The target is 6,7-dimethyl-8-ribityllumazine synthase from Verrucomicrobiota.

Target sequence: MSSAQPIRPRMVGKATFSFALVASQYNQEYVQGLVTHAHQELNELEPGCTATLVWAPGAFEIPLLAKLVAEKKKYNAILALGVVLQGATAHADLIGRAVTDSLQRISLEYSVPVINEVLLLQNEDQARQRCLELELNRGIEAARAAVSSARTVREIVSKL

Starting nanobody, numbered sequentially along the chain: QVQLVESGGGSVQAGGSLRLSCVASGDISRIQTFGWFRQAPGKEREGVAALNTKDGRTYYADSVKGRFTVSLDNAKNTVYLQMNSLKPEDTALYYCAASRLHQIGGLPANIFDYWGQGTQVTVSA

In silico complex, binder last:
């Protein structure tokens, strides 16, 4: 009979969570910052996780690719990452609303957390602050939300 | 922690071939992508080739397609870059890189987690 404190083995060579990052190619310097920081933070929070990065041509195409990713039913959360500079396009608000609505529908349809970090930013100073610098980095926040949501879903489903 | 050690660089005449090797060691079970990058004098570092460890897909820069081949020997944890029909413009310091991130589409951006120290390739006219 074992003692009262059995040690759980660490997961060796297998991820406990799998994440997908669906990232826009527009404003790629800043989006690469979001991806880099999200990836690093995911690895810090869940050292055993795996992540898949899918590049979308632009922010408007992110929902389609997120849907294809969700259909595989092998990801515990999906991170939508994009940067739309409001001064660069007259249709920024329309893009933001369409993306937000579509990502929410995908999340509900496939029962998978979809973290929306398709950012509508006013200028490049804001983009640098949110995407490249550490203190207000939205990639880091996206990773934290993705991990928290993935853990919550797994816990709730296991108890239903 | 992952360590990457490149070898196989050297000098060769135009039209020749070289095979670069990159031995990966440490906690490599979670590596999902290997990449080869190069930096020529006075130029920015650029992606040359990448290989996804999960499905074996490969990606190449246009400048090397048809001449370079990336491959992986899982038993030896070694990534190779076979470089054929070398040109003087292929002269560069070549880096092996590895990522825990699986990429679909395109050559890798600057999101690789681990880097080797590089091996010099010099192609004379």
């Amino acid at each position: 009979m074992s003692s009262a404190q059995p040690i759980r083995p660490r997961m060796v060579g297998k991820a406990t969570f799998s994440f997908a990052l669906v990232a826009s190619q527009y404003n790629q310097e800043y989006v690469q910052g979001l991806v880099t920081h999200a990836h690093q933070e995911l690895n810090e929070l869940e050292p055993g996780c795996t992540a898949t990065l899918v590049w979308a041509p632009g922010a408007f195409e992110i929902p389609l690719l997120a849907k294809l990713v969700a259909e595989k039913k092998k990801y515990n959360a999906i991170l939508a990452l994009g940067v739309v500079l409001q001064g660069a396009t007259a249709h920024a608000d329309l893009i933001g609303r369409a993306v937000t609505d579509s990502l929410q529908r995908i999340s509900l349809e496939y029962s998978v957390p979809v973290i929306n970090e398709v950012l509508l930013l006013q200028n490049e100073d804001q983009a640098r602050q949110r995407c490249l610098e550490l203190e207000l980095n939205r990639g880091i926040e996206a990773a934290r939300a993705a991990v928290s949501s993935a853990r919550t879903v797994r816990e709730i489903v296991s108890k239903l | 922690q992952v360590q990457l050690v490149e070898s196989g660089g050297g000098s060769v005449q135009a039209g020749g071939s070289l095979r670069l090797s990159c031995v990966a060691s440490g906690d490599i079970s979670r590596i999902q992508t290997f990449g080869w990058f190069r930096q020529a004098p006075g130029k920015e570092r650029e992606g040359v080739a990448a290989l996804n460890t999960k499905d074996g897909r490969t990606y190449y820069a246009d400048s090397v397609k048809g001449r370079f081949t990336v491959s992986l020997d899982n038993a030896k944890n070694t990534v190779y870059l076979q470089m054929n029909s070398l040109k003087p413009e292929d002269t560069a310091l070549y880096y092996c890189a590895a990522s825990r991130l699986h990429q679909i589409g395109g050559l890798p951006a600057n999101i690789f987690d681990y880097w080797g120290q590089g091996t010099q390739v010099t192609v004379s006219a």

All structures and binding changes here are computed by a model, and none is measured.

What happens with Ser99Arg, at a position in the binder's CDR3 loop that only grazes the target's His39?

Prediction: Computed binding goes down. The arginine finds no steady partner, and the binder's Gln32, in CDR1, loses its hydrogen bond to the backbone of target Ala51. The longer side chain may unsettle the neighboring loops.

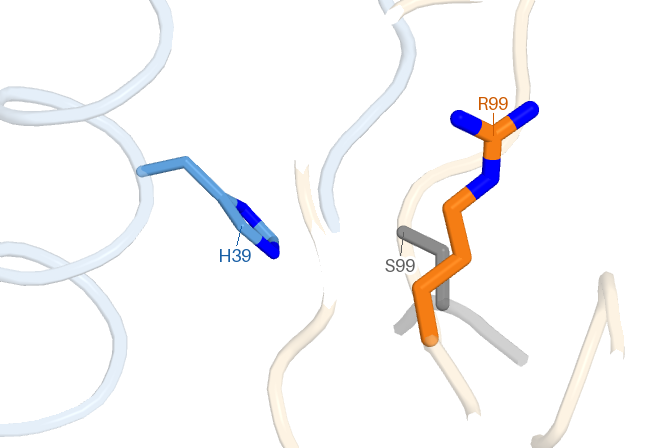
Ser99Arg beside target His39, with the old side chain gray, the new one orange and the target blue. In every panel, a dashed line is a polar contact in that particular model; the text follows the consensus of the predictions, so the two can differ.

How about Leu101Glu with Ala109Ile? The binder's Leu101 rests against target His39, Ala51, Thr52 and Leu53, while Ala109 brushes target Gln32.

Prediction: The pair is strongly disfavored by the calculation, and the model cannot place the binder reliably. Leu101 sits between a target helix and strand, where burying a charge is probably costly, though either mutation could contribute.

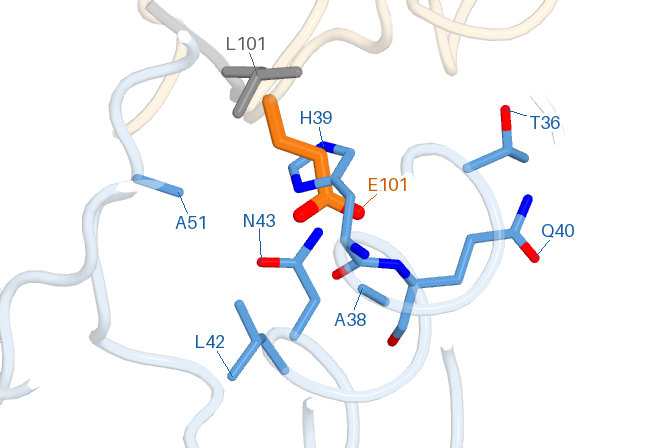
Leu101Glu overlaid on the starting pose, near target His39, Leu42, Asn43 and Ala51.

What does Ser99Asp do to the binder's light contact with target His39?

Prediction: It is expected to hurt badly, leaving no dependable binding pose. Both charges now fare worse than serine, which suggests this spot suits a small, neutral residue.

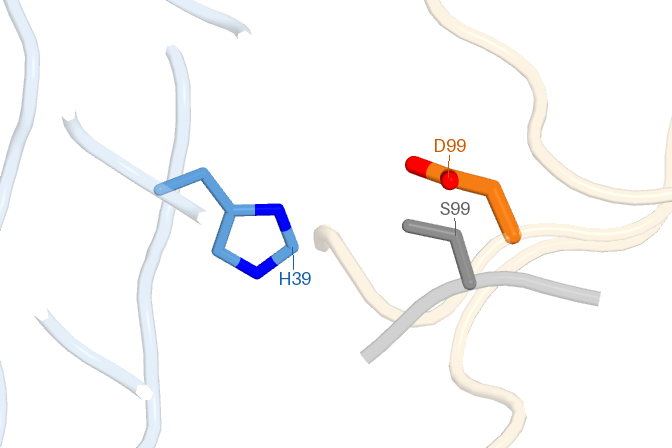
Ser99Asp next to target His39.

What if Leu101Asn is combined with Gln103Glu? Beside the leucine's contact patch, the binder's Gln103 lies against target Leu53 and hydrogen-bonds to Trp55.

Prediction: This variant comes out far behind, with its position on the target uncertain. Both mutations increase polarity near Leu53, a plausible cost that cannot be divided between them.

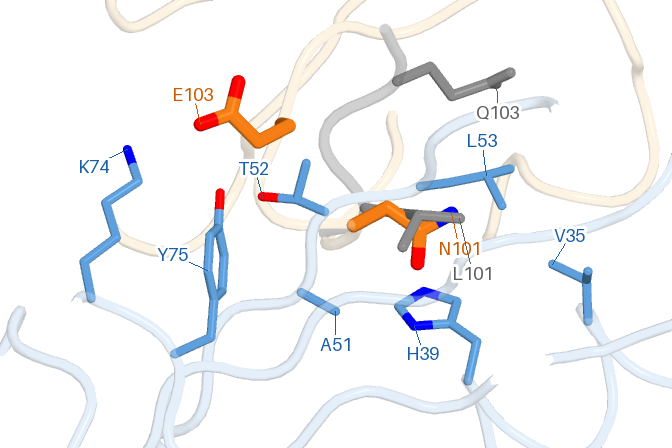
Leu101Asn and Gln103Glu overlaid on the starting pose, near target His39, Leu53 and Lys74.

How does Leu101His fare alongside Gly105Asp? These replace the binder's leucine against target His39 and Leu53, and a glycine just within reach of Trp55.

Prediction: Computed binding falls sharply, and no convincing pose emerges. Histidine is flatter and more polar than leucine, and aspartate may restrict a turn that glycine allows.

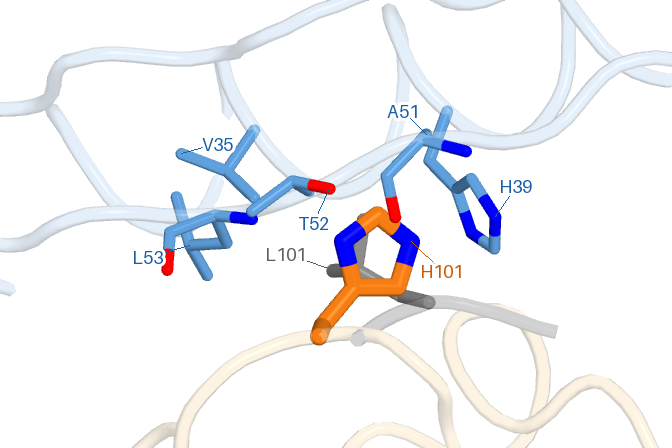
Leu101His among target Val35, His39, Ala51, Thr52 and Leu53.

What about Leu101Pro alone, at the same contact with target His39 and the Ala51 to Leu53 strand?

Prediction: It is computed to be highly unfavorable, again without a trustworthy pose. Proline is nonpolar but lacks leucine's reach. It may also distort the adjacent binder residue, His102, whose backbone pairs with that strand.

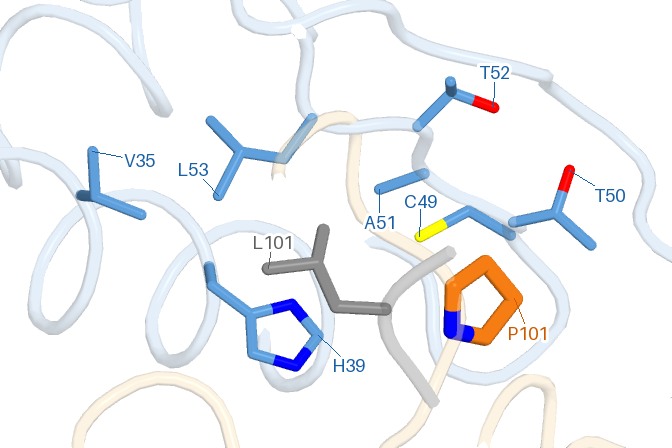
Leu101Pro overlaid on the starting pose, near target Val35, His39 and Leu53.

Where does Leu101Ile with Asp113Asn land? One swaps the leucine facing target Leu53 for its isomer, and the other neutralizes a binder aspartate that hydrogen-bonds to His39.

Prediction: The variant comes out behind, and the model is unsure where it sits. Isoleucine's earlier branch may fit poorly, or His39 may prefer a charged partner.

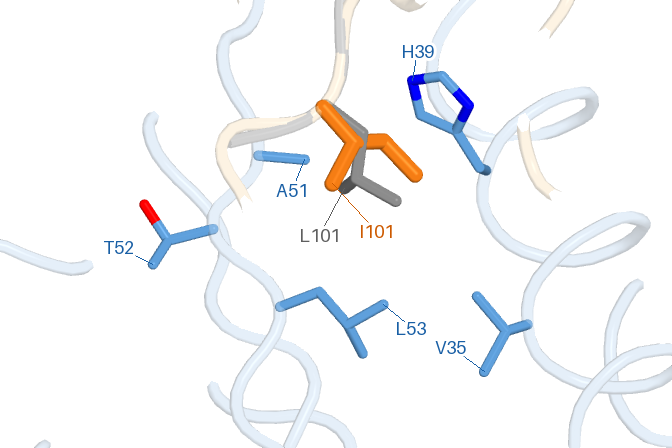
Leu101Ile with target Val35, His39, Ala51, Thr52 and Leu53.

What comes of Pro108Tyr and Asn110Gly? The binder's Pro108 has no lasting target contact, and Asn110 only skims Thr36.

Prediction: Together they are expected to help, and this variant becomes the working design. Tyr108 lies against target Gln32 and hydrogen-bonds to its backbone and to Thr36, while Gly110 still skims Thr36. The binder's Ile111 gains a backbone hydrogen bond to His39 but leaves Val35, and Ile104 leaves Val54. Tyrosine's reach and glycine's flexibility could both help the loop meet the helix.

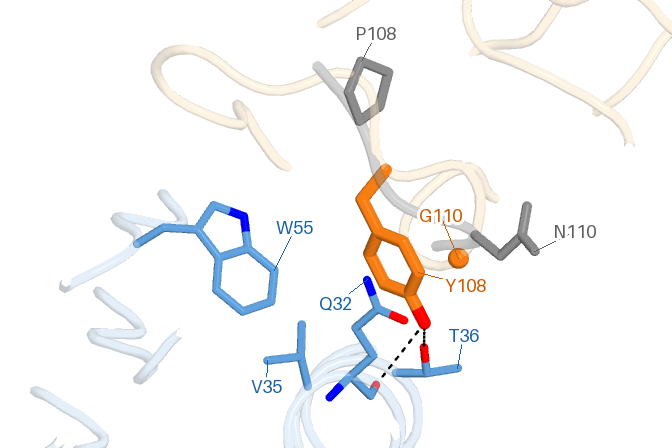
Pro108Tyr and Asn110Gly near target Gln32, Val35, Thr36 and Trp55.

How does Ser99Arg behave in this new working design, where the serine still grazes target His39?

Prediction: Computed binding drops steeply, and this time no reliable pose remains. The reworked loop apparently has no more room for arginine than the original.

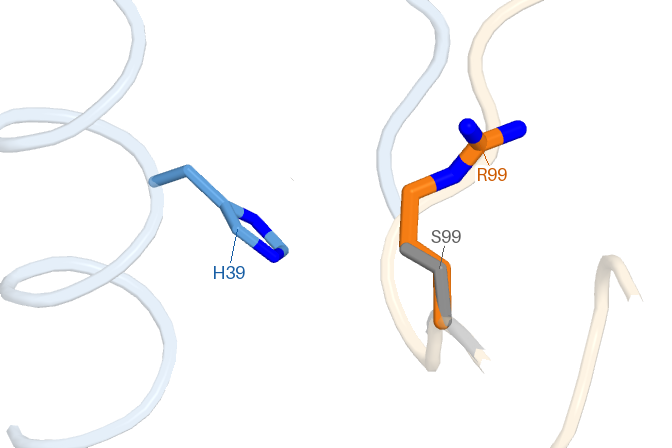
Ser99Arg overlaid on the working design's pose, beside target His39.

What is the effect of Gln103Ile, replacing the binder glutamine that leans on target Leu53 and hydrogen-bonds to Trp55?

Prediction: It is strongly favored by the calculation and joins the working design. Ile103 keeps the Leu53 contact as the binder shifts. Its neighbor Ile104 returns to Val54 and forms a backbone hydrogen bond with Trp55, while Tyr108 trades the backbone of target Gln32 for Gln25. The binder's Gln32 leaves Thr50, and Arg100 loses its bond to Pro47. Isoleucine favors an extended backbone, so longer pairing with the target strand may outweigh those losses.

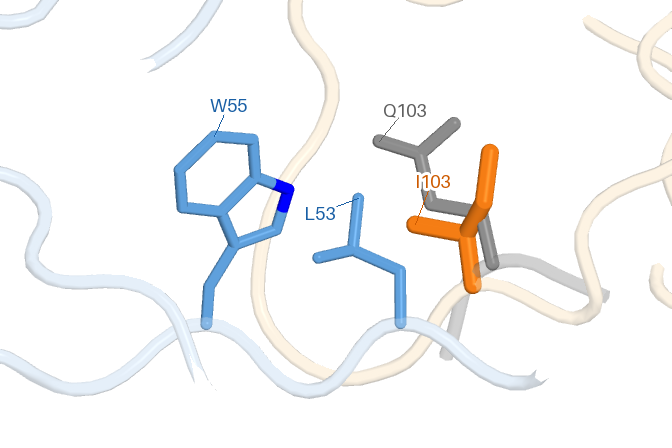
Gln103Ile beside target Leu53 and Trp55.

And Leu101Asp, with the binder's leucine now nestled against target His39, Ala51 and Leu53?

Prediction: This mutation is expected to hurt greatly, and the model finds no credible pose. A short, charged side chain probably cannot fill this largely nonpolar site or make up for the water it sheds.

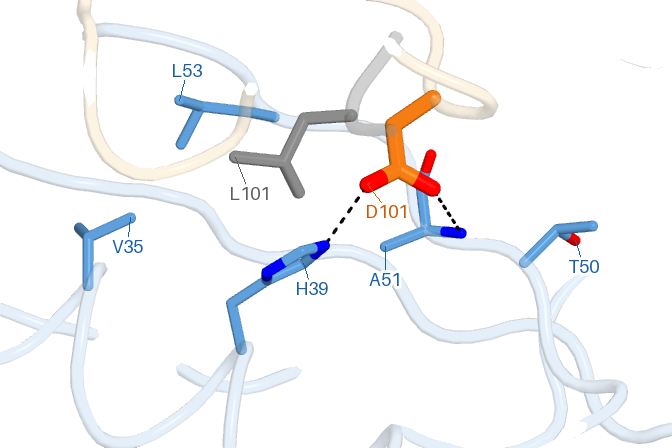
Leu101Asp among target Val35, His39, Thr50, Ala51 and Leu53.

What follows from Gly105Ser and Gly106Tyr? Both binder glycines lightly touch target Trp55, and Gly105 also brushes Gln25.

Prediction: The pair is computed to be unfavorable. Tyr106 settles against Gln25 and Trp55, with a backbone hydrogen bond to the latter, and His102 gains a bond to Thr52. However, Ile104 loses its backbone bond to Trp55, Tyr108 stops resting on Gln25, and the binder's Gln32 releases Ala51. The new contacts seem to displace more useful ones.

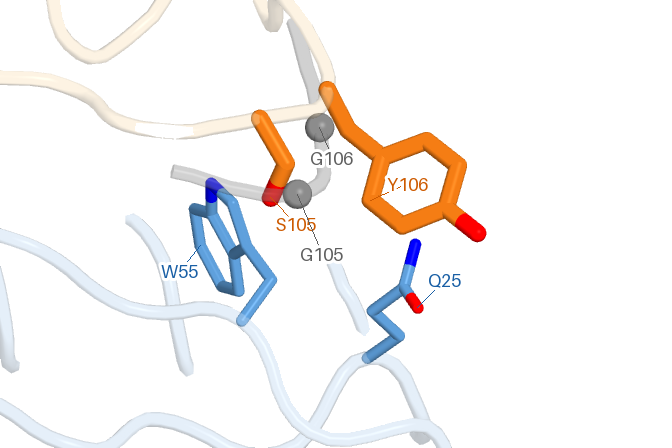
Gly105Ser and Gly106Tyr near target Gln25 and Trp55.

What about Ile28Leu with Ile111Asp? The binder's Ile28, in CDR1, makes no steady target contact, whereas Ile111 lies against target Gln32, Val35, Leu53 and Trp55.

Prediction: Computed binding goes up, and both mutations enter the working design. Asp111 stays against Leu53 and Trp55 and hydrogen-bonds to target Gln32 and Trp55. Asp113 regains its bond to His39, though Ile103 eases off Leu53 and Tyr108 off Gln32. The amide and indole NH groups are natural partners for a carboxylate. Since Leu28 stays clear of the target, Asp111 is the likelier cause, but it is not tested alone.

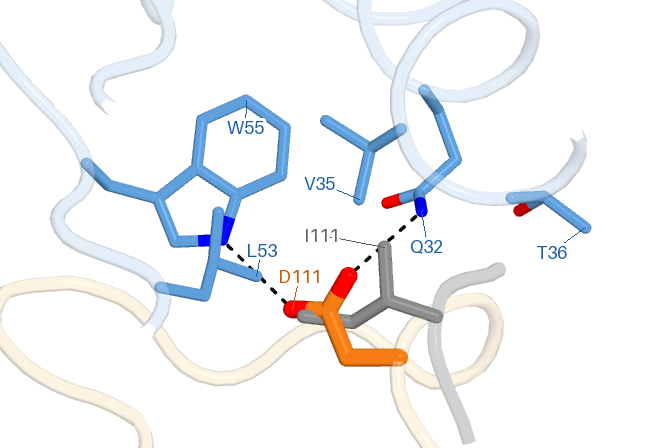
Ile111Asp among target Gln32, Val35, Thr36, Leu53 and Trp55.

How do Tyr108Arg and Gly110Asp fare? The binder's Tyr108 now hydrogen-bonds to target Gln25 and rests on Gln28 and Trp55, while Gly110's backbone bonds to Gln32 and Thr36.

Prediction: They come out far behind. The binder moves, with Arg108 reaching target Ser18 and Thr50 and Asp110 lacking a steady partner. Arg100 leaves Asn43, Asp111 stops lying against Trp55, and Asp113 loses His39. A side chain at 110 may prevent the close approach to the helix, although the arginine could also be responsible.

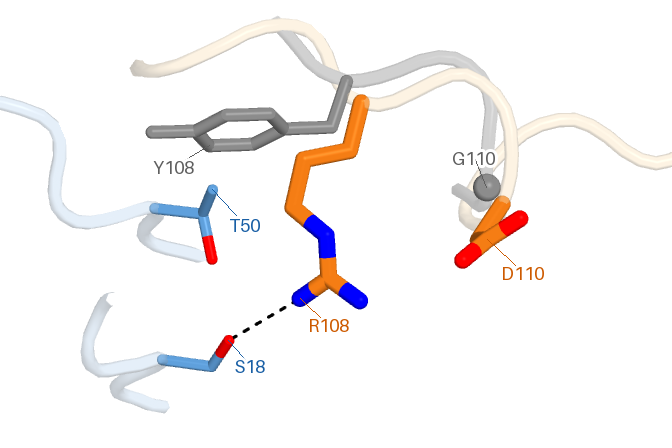
Tyr108Arg and Gly110Asp near target Ser18 and Thr50, with the earlier binder overlaid on the new pose.

What happens with His102Val and Ile103Ala? The binder's His102 pairs its backbone with target Ala51 and Leu53 and lies on Thr52, while Ile103 now only grazes Leu53 and Trp55.

Prediction: The calculation strongly disfavors this variant. Val102 keeps the same partners and Ala103 still grazes Leu53, so the contacts do not explain so large a drop.

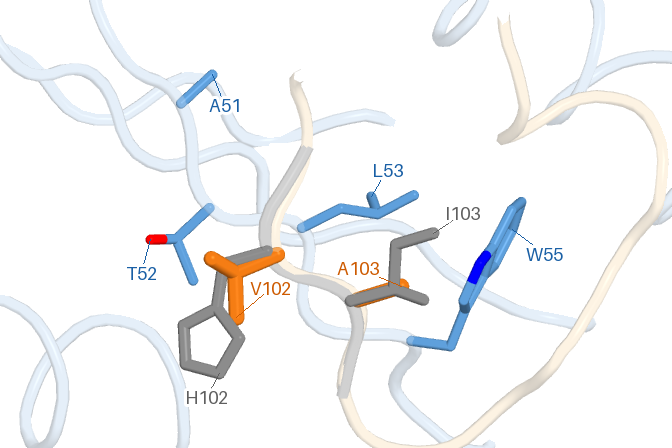
His102Val and Ile103Ala along target Ala51, Thr52, Leu53 and Trp55.

What if Arg100Ser accompanies Tyr108Asp? The binder's arginine leans on target Asn43, and the tyrosine spans Gln25, Gln28 and Trp55.

Prediction: Computed binding goes down substantially. In a shifted pose, Ser100 hydrogen-bonds to His39 and Asp108 to target Gln28. The binder loses hydrogen bonds from its Gln32 to Ala51, Ile104 to Trp55, and Gly110 to Thr36. The shorter side chains probably cover too little surface to hold the loop in place.

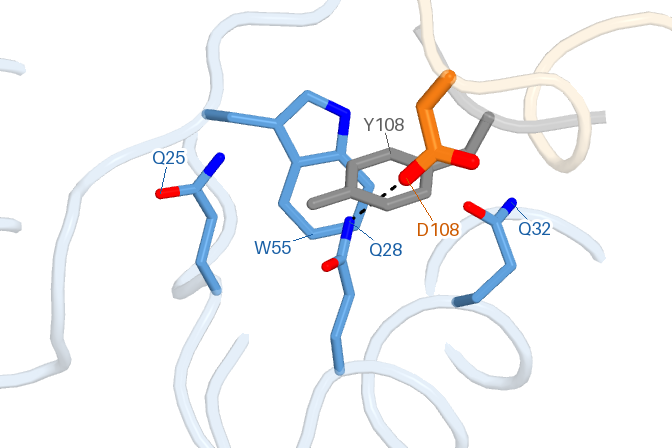
Tyr108Asp near target Gln25, Gln28, Gln32 and Trp55.

What does Tyr108Arg do by itself to the binder's contact with target Gln25, Gln28 and Trp55?

Prediction: It is expected to hurt considerably. Arg108 reaches the same target residues and keeps the Gln25 hydrogen bond, while His102 and Ile104 gain contacts with Thr52. Yet the bonds from binder Gln32 to Ala51, Ile104 to Trp55, and Gly110 to Thr36 disappear again. A rigid aromatic ring may brace the loop in a way that flexible arginine cannot.

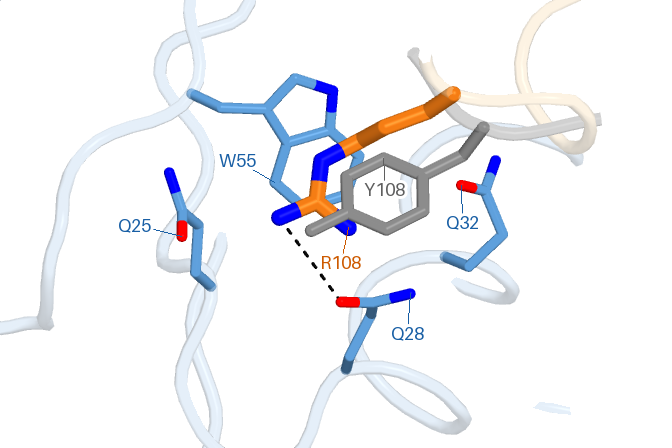
Tyr108Arg near target Gln25, Gln28, Gln32 and Trp55.

The best design overall carries Ile28Leu, Gln103Ile, Pro108Tyr, Asn110Gly and Ile111Asp. It comes out far ahead of the start in the prediction, with a confidently modelled interface.

Final sequence: QVQLVESGGGSVQAGGSLRLSCVASGDLSRIQTFGWFRQAPGKEREGVAALNTKDGRTYYADSVKGRFTVSLDNAKNTVYLQMNSLKPEDTALYYCAASRLHIIGGLYAGDFDYWGQGTQVTVSA

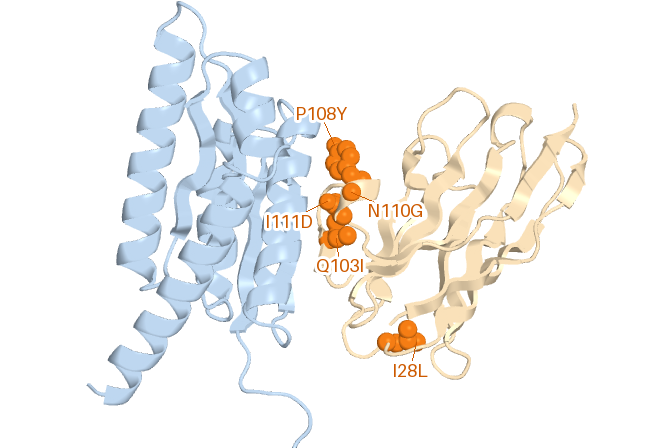
The final complex, with the target pale blue, the binder pale orange and the changed side chains as orange spheres.

For this target, the predictions favor a CDR3 that pairs with the Ala51 to Trp55 strand while reaching across to the neighboring helix. The backbones of binder His102 and Ile104 provide the pairing, and Leu101 fills the space by target His39, Ala51 and Leu53. Isoleucine is preferred to glutamine at binder position 103, apparently for its effect on the loop.

Further along the binder, the calculations favor tyrosine at 108 against target Gln25, Gln28 and Trp55, and glycine at 110 close to Gln32 and Thr36. Aspartates at 111 and 113 supply hydrogen-bond acceptors for target Gln32, Trp55 and His39, though support for these and for Gly110 comes from paired mutations. At the edge, binder Arg100 meets Asn43, and CDR1's Arg30 and Gln32 meet Gly48 and Ala51.

The predictions argue against a charge at binder position 99, any tested replacement of Leu101, a charged substitute for Tyr108, and enlarging Gly105 and Gly106 together. New side-chain contacts tend not to pay in these models when they cost the backbone hydrogen bonds along the target strand.